The target was a GNAT superfamily N-acetyltransferase from Actinomycetes.

Target sequence: MRLRRATADDLDTVGALFDDAVRWLTEQGRTGQWGTEPFSTVPKRVETMRRWLAGEAWIAEVGARAAGFAAFGEPQAHIPPSDVPELYVSGLVGARFPEARGAGRMLLKHAETRAAEQGVERVRVDCYAGDDRALVAFYVSAGFTPTDTFTVGTWPGQVLELRLR

Starting minibinder, 78 residues: RRTYQLFGNTAEEIYVDETLAVFRVRDEAGDVGSLALIRRPSGRWEPSPGFDDDGAFSPELIARLQAALAERLDEASQ

The two are predicted to dock like this:
Amino acid sequence: MRLRRATADDLDTVGALFDDAVRWLTEQGRTGQWGTEPFSTVPKRVETMRRWLAGEAWIAEVGARAAGFAAFGEPQAHIPPSDVPELYVSGLVGARFPEARGAGRMLLKHAETRAAEQGVERVRVDCYAGDDRALVAFYVSAGFTPTDTFTVGTWPGQVLELRLR
Amino acid sequence: RRTYQLFGNTAEEIYVDETLAVFRVRDEAGDVGSLALIRRPSGRWEPSPGFDDDGAFSPELIARLQAALAERLDEASQ
């Protein structure tokens, strides 16, 4: 599995990754995170993906096949502002085919490497905190620690951090 | 940080709060992986979906961790 810089030409590839994730969540009965409509059919989500691809973003690949995507950028306004230099993971998705296993963890490890190269003190991320906190458990297993919680309407969210030394 | 042992397995506590517990599990062969338990509204701790899908964790280990988490709540309520 290899990492490469993502560009605007990757919009369809990234859209497909998120669409497959929504489909997988829907099959599991987990409709609270992103609903049931394909991610790439929602105009605001397409705008978000374009902003991600205009900044620092990465694709994990197995051969020529996309296995995951991460965007590093700015948190949304409702996220508590940082009082220290940080790298923020603003988007993350992994593919569900067997060889893609671990793509999300690899991209989070890459975020840590990029953060160290920038000399910042931590990596932060936020995630959906519903579905029995499954995503929170994922980030904790990747070395993150829960910090602030938040709510957007009825959507429960969790901020997490990974401190660099 | 707590460590639990059962017949060749060790589970190291990575994180615990009121509704989530995550453990790093090792056996005689080495690192098995992470196991997450969630606390249901009933108060029972259950394995989180996606952390025990391939049956890598023995039922005896899971039951031991469920009991340990239940005991933690009893201690906290005193």
């Amino acid at each position: 599995m290899r990492l490469r810089r993502a560009t605007a030409d990757d919009l369809d590839t990234v859209g497909a990754l998120f669409d497959d994730a929504v489909r997988w969540l829907t099959e599991q009965g987990r409709t609270g995170q992103w609903g049931t409509e394909p991610f790439s059919t929602v105009p605001k989500r397409v705008e978000t993906m374009r902003r991600w691809l205009a900044g620092e973003a990465w694709i994990a690949e197995v051969g020529a096949r996309a296995a995951g995507f991460a965007a590093f950028g700015e948190p949304q306004a409702h996220i508590p502002p940082s009082d220290v230099p940080e790298l923020y993971v603003s988007g993350l998705v992994g593919a569900r085919f067997p060889e893609a296993r671990g793509a999300g963890r690899m991209l989070l490890k890459h975020a840590e490497t990029r953060a160290a190269e920038q000399g910042v003190e931590r990596v932060r991320v936020d995630c959906y905190a519903g579905d029995d906190r499954a995503l929170v458990a994922f980030y904790v297993s990747a070395g993150f620690t829960p910090t602030d919680t938040f709510t957007v309407g009825t959507w429960p969210g969790q901020v997490l951090e990974l401190r660099l030394r | 940080r707590r460590t639990y042992q059962l017949f060749g397995n060790t589970a190291e506590e990575i994180y615990v709060d009121e509704t989530l517990a995550v453990f790093r599990v090792r056996d005689e062969a080495g690192d098995v992986g992470s196991l997450a338990l969630i606390r249901r509204p009933s108060g029972r701790w259950e394995p989180s979906p996606g952390f025990d899908d391939d049956g890598a964790f023995s039922p005896e280990l899971i039951a031991r961790l469920q009991a340990a988490l239940a005991e933690r709540l009893d201690e906290a309520s005193q």

All structures and outcomes described here were predicted by a model, and none was tested experimentally.

Once the binder carried L to M at position 20, predicted affinity was lower than for the starting design, which remained the reference (the best design so far). On strand 3, L20 lay against target R133, V136 and A137. M20 kept those contacts and also reached V140, so the branched, less flexible leucine may simply have fitted this patch better.

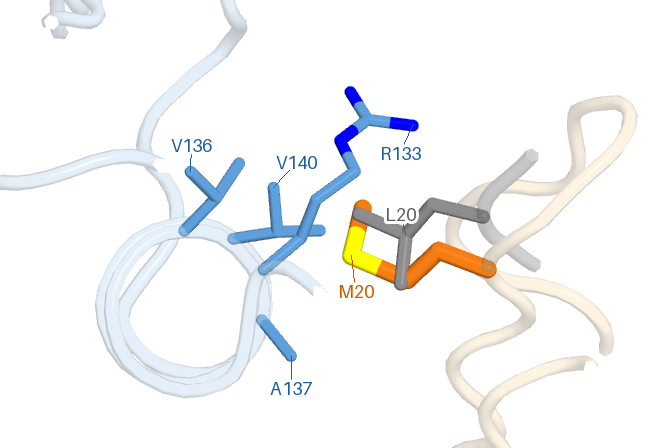
L to M at position 20, with the old side chain in gray, the new one in orange and target R133, V136, A137 and V140 in blue. The close-ups each come from a single predicted structure, whose polar contacts are dashed; the description keeps to bonds found in a majority of the models.

The change from L to P at position 20 seemed to hurt predicted binding badly. The binder could no longer be placed reliably on the target. Proline lacks a backbone NH and suits strands poorly, so it probably distorted strand 3 as well as removing leucine's packing.

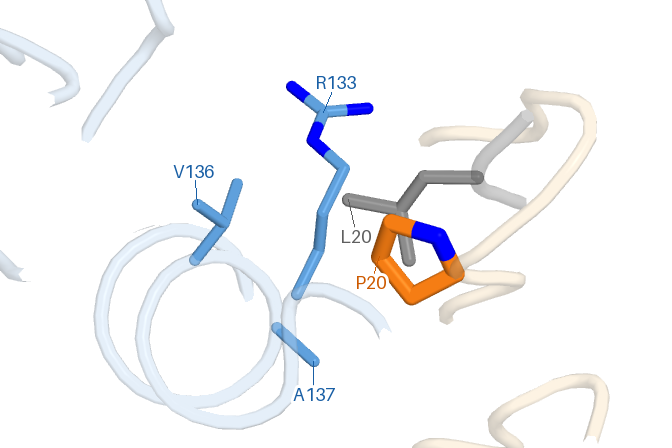
L to P at position 20, with target R133, V136 and A137.

When Y to R at position 15 was introduced, the modelled complex was much weaker. Y15, on strand 2, had rested on target V140 and P146, whereas the variant had no dependable binding position. That nonpolar surface likely suited an aromatic ring better than a flexible, charged chain.

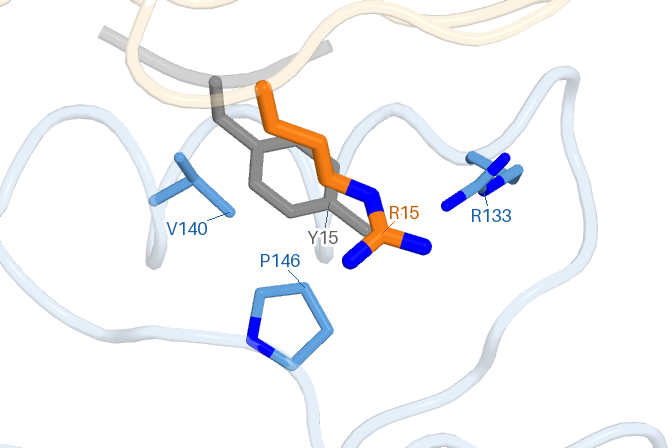
Y to R at position 15, with target R133, V140 and P146.

As for G to M at position 33, predicted binding was essentially unaffected, and the mutation was not kept. Neither residue made lasting contact with the target from this site on strand 4, so the added side chain apparently had nothing to engage.

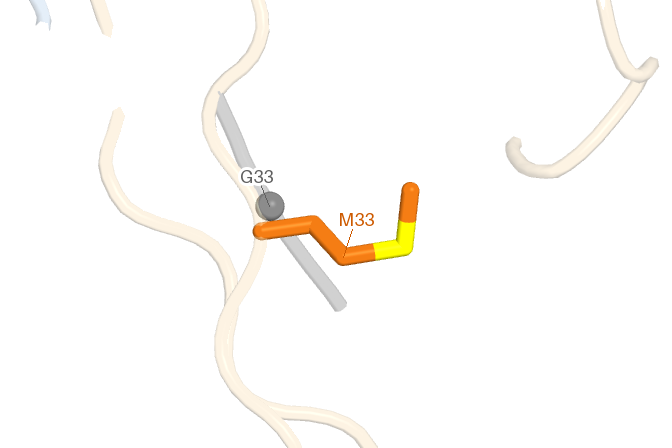
G to M at position 33, with no target residue near enough to draw.

Once S to T at position 48 and D to N at position 54 were in the sequence, predicted affinity was much higher, and this design became the reference. On strand 5, S48 had only grazed target A134, while T48 packed against D132 and A134. Loop position 54 had no steady contact before or after. Elsewhere, binder I14 met target V140, binder P49 met target D132, and binder D52 formed a salt bridge with target R96. Threonine's extra methyl and preference for strands may have helped, but the trial did not separate the mutations.

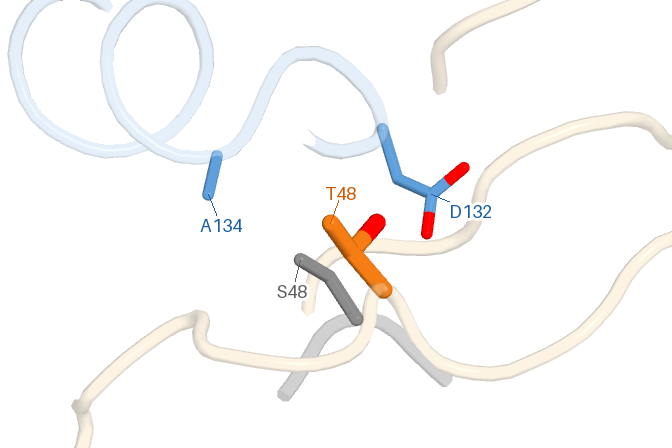
S to T at position 48, with target D132 and A134.

The pairing of D to N at position 31 with P to Y at position 49 seemed to help predicted binding, and both were carried forward. Position 31 stayed out of steady contact. P49 had leaned on target D132, whereas Y49 only brushed A134. Binder R24 gained a hydrogen bond to the backbone of target S141, while binder T48, F51 and D52 lost contact with target A134, S141 and R96, respectively. These contacts did not readily explain the gain.

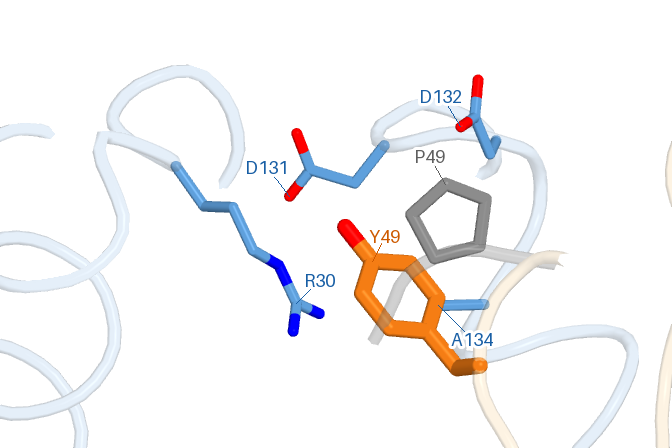
P to Y at position 49, with target R30, D131, D132 and A134.

When L to Y at position 20 and D to N at position 52 were introduced, the predicted complex was far weaker. L20 had covered target R133, V136 and A137, and the backbone of binder D52 had hydrogen-bonded to target R101. The variant gave no trustworthy arrangement. Tyrosine may have been too bulky for leucine's site, although either mutation could have contributed.

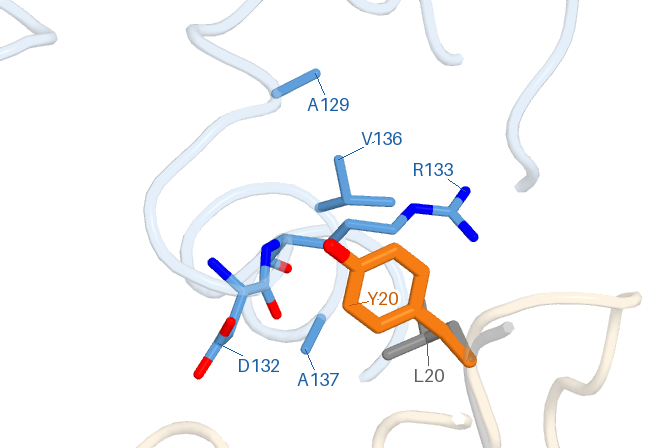
L to Y at position 20, laid onto the reference pose, with target A129, D132, R133, V136 and A137.

In the case of D to N at position 17, computed binding suffered. The loop residue D17 had formed a salt bridge with target R133, but N17 made no stable contact. Binder L20 also lost its packing, though the backbone of binder T19 gained a hydrogen bond to R133. Since asparagine is close to aspartate in size, the missing charge was the likely cause.

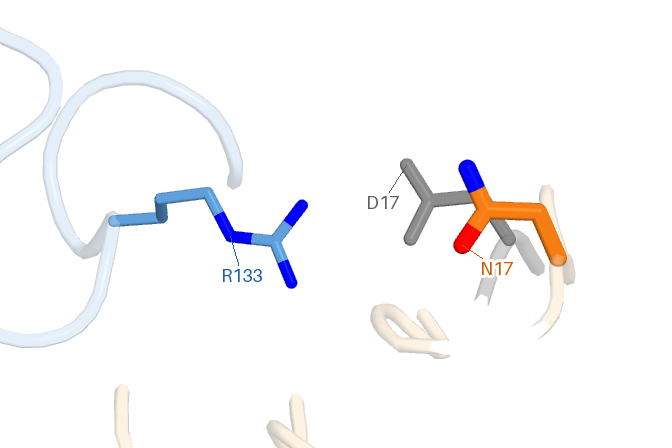
D to N at position 17, with target R133.

With V to Q at position 22 and D to Q at position 52 in the sequence, expected affinity was much lower. V22 had sat on target A137 and V140, whereas Q22 lay against V140 and T145 and hydrogen-bonded to T145 and the F144 backbone. Position 52 exchanged its bond to target R101 for one to R105 and packing on A142. The whole binder shifted, bringing its A36 onto target V140 and S141 but separating its Y15, R24 and I38 from target V140, S141 and D132, respectively. The new hydrogen bonds apparently did not repay that displacement.

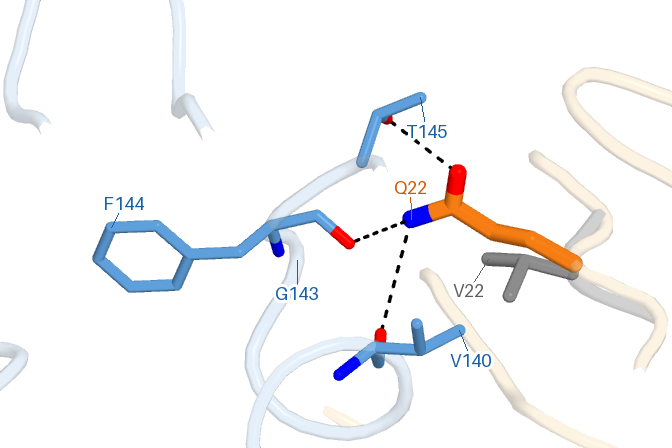
V to Q at position 22, with the old binder laid onto the new pose beside target V140, G143, F144 and T145.

Combining D to Y at position 17 with D to N at position 52 appeared to hurt greatly in the model. The salt bridge to target R133 and the backbone hydrogen bond to target R101 both faded to glancing contacts. This agreed with a need for charge at position 17, though the share owed to position 52 was unknown.

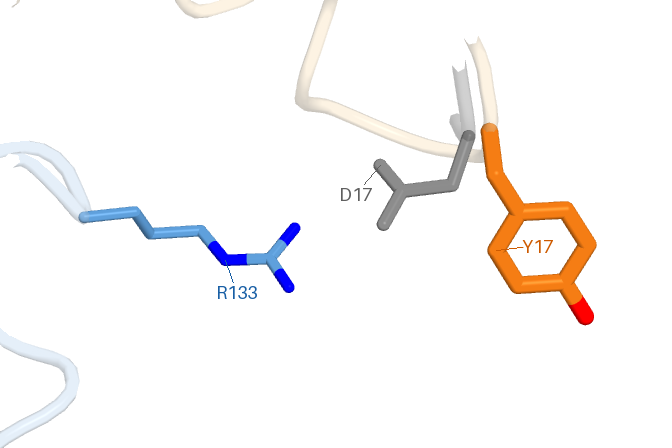
D to Y at position 17, with target R133.

When L to M at position 20 came with R to N at position 40, the modelled complex was much weaker. M20 touched the same target residues as leucine, but N40, on strand 4, lost the salt bridge that R40 had made with target D132. Methionine alone had cost less in the starting design, which suggested that losing this bridge added to the damage.

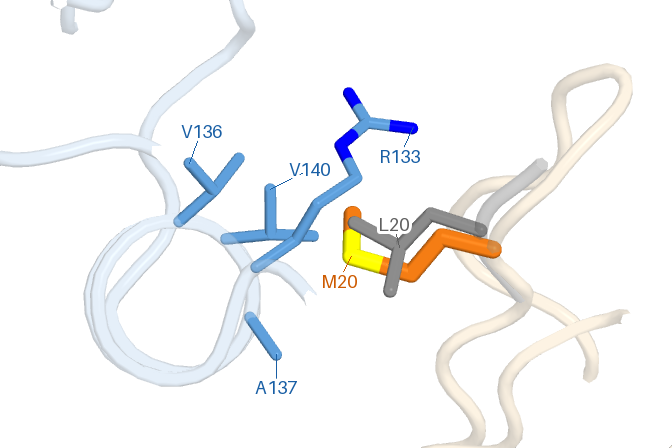
L to M at position 20, with target R133, V136, A137 and V140.

As for T to Q at position 19 together with G to I at position 55, predicted binding suffered heavily. T19 had hydrogen-bonded to target R133, which Q19 only skimmed, and I55 lost glycine's faint contact with target R101. Binder I38 also left R133, and binder D53 lost its salt bridge to target R105. The larger side chains may have disturbed their loops, but neither was tested alone.

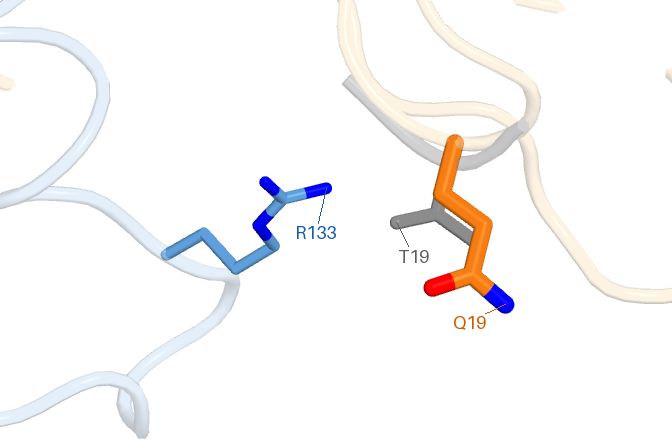
T to Q at position 19, with target R133.

Once R to N at position 40 and Y to F at position 49 were in place, computed affinity was lower. The salt bridge to target D132 disappeared again, while F49 settled against target A137 and F138, where Y49 had merely brushed A134. Any benefit from the added nonpolar packing seemed too small to offset losing the bridge, the tyrosine hydroxyl or both.

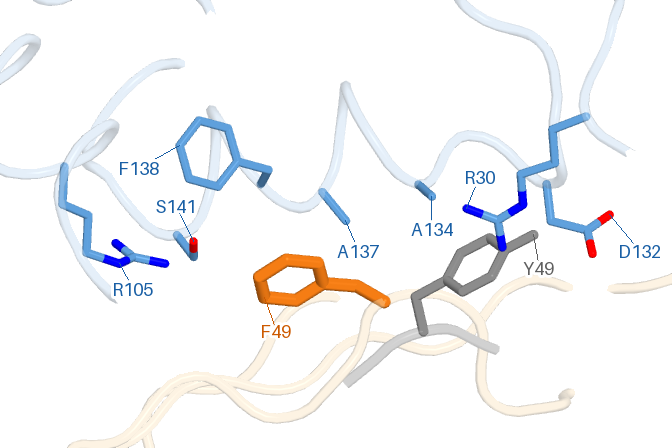
Y to F at position 49, with target R30, R105, D132, A134, A137, F138 and S141.

The mutation of G to V at position 50 seemed to help predicted binding, and it joined the reference. Neither residue held contact with the target, but neighbouring Y49 now packed against target D132 and hydrogen-bonded to the backbones of D131 and D132. Binder V22 lost target A137, and binder I38 lost target D132 and R133. Valine favors strands and is less flexible than glycine, so it plausibly steadied strand 5 and positioned the tyrosine.

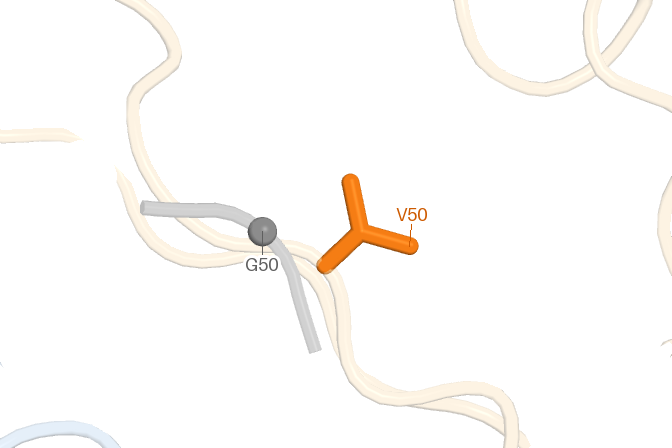
G to V at position 50, with no target residue near enough to draw.

When Y to P at position 49 was introduced, restoring the original residue, the predicted complex was far weaker. Y49 had bonded to the target backbone and lain across D132, A134 and A137, while P49 made no persistent contact. Binder D53 also left target G102, and the return of packing by binder V22 and I38 did not compensate. This trial isolated the value of Y49, at least alongside V50.

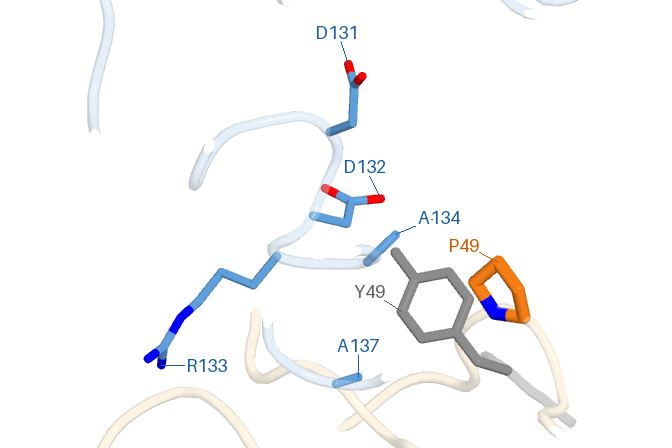
Y to P at position 49, with target D131, D132, R133, A134 and A137.

In the case of D to E at position 17, modelled binding suffered. E17 kept the negative charge but scarcely met target R133, so the salt bridge was lost, as was the packing of binder Y49 on target D132. The site appeared to need aspartate's shorter reach as well as its charge.

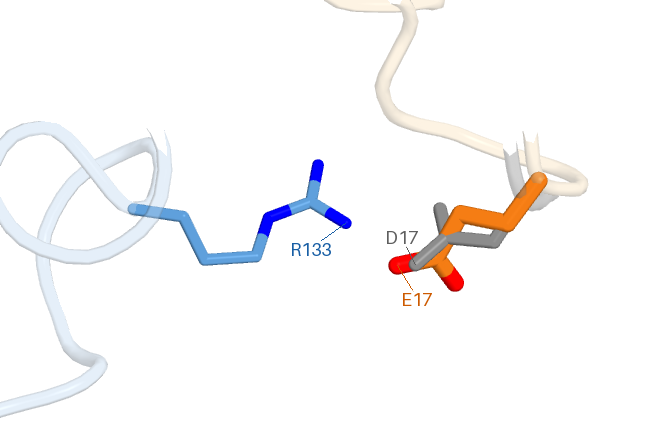
D to E at position 17, with target R133.

Once F to D at position 51 was in the sequence, predicted affinity was about the same, and the reference stood. F51 had nestled against target A137, F138 and S141, whereas D51 turned to R105, packing against it and forming a salt bridge. Binder Y49 lost its hold on target D131 and D132, while binder V22 and I38 regained their earlier packing. The gains and losses seemed to cancel.

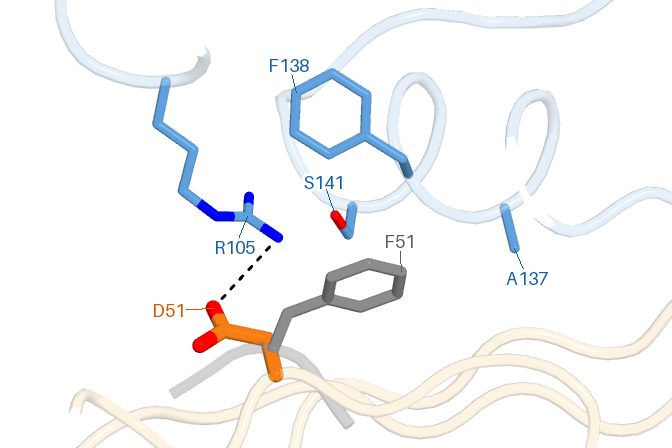
F to D at position 51, with target R105, A137, F138 and S141.

The best design overall carried D to N at position 31, S to T at position 48, P to Y at position 49, G to V at position 50 and D to N at position 54. It was predicted to bind far better than the start, with a confidently modelled interface.

Final sequence: RRTYQLFGNTAEEIYVDETLAVFRVRDEAGNVGSLALIRRPSGRWEPTYVFDDNGAFSPELIARLQAALAERLDEASQ

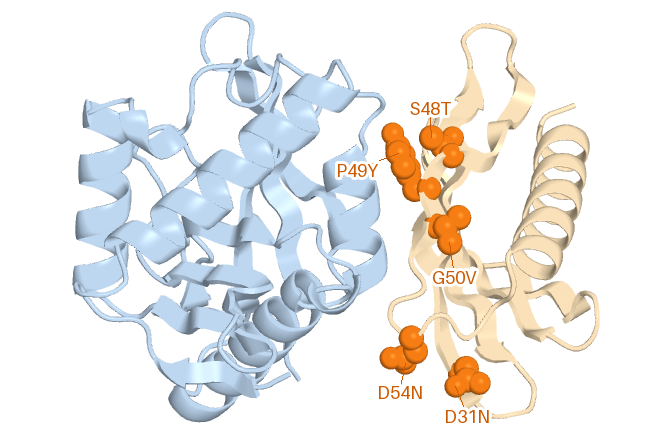
The whole final complex, with the target in pale blue, the binder in pale orange and the side chains that differ from the start as orange spheres.

The predictions favored a binder whose strands laid nonpolar side chains over the target helix bearing V136, A137 and V140. Leucine at position 20 outperformed every replacement tried, and tyrosine at position 15 suited target V140 and P146 far better than arginine did. Binder I14 and V22 added packing on V140. Around this patch, the model preferred closely matched polar partners: aspartate at position 17 for target R133 and, on the less certain evidence of paired mutations, threonine at position 19 for R133 and arginine at position 40 for target D132. Binder D53 paired with target R105 but was never varied.

On strand 5, the predictions favored tyrosine at position 49, reaching the target backbone at D131 and D132, with valine beside it at position 50 and possibly threonine at position 48. Position 51 accepted either phenylalanine against the helix or aspartate toward target R105. The choices to avoid were proline at position 20 or 49, a longer or bulkier residue at position 20, and altered charge or length at position 17. Glutamine at position 22, isoleucine at position 55 and replacements for binder D52 also warranted caution, although each was tried only alongside another mutation.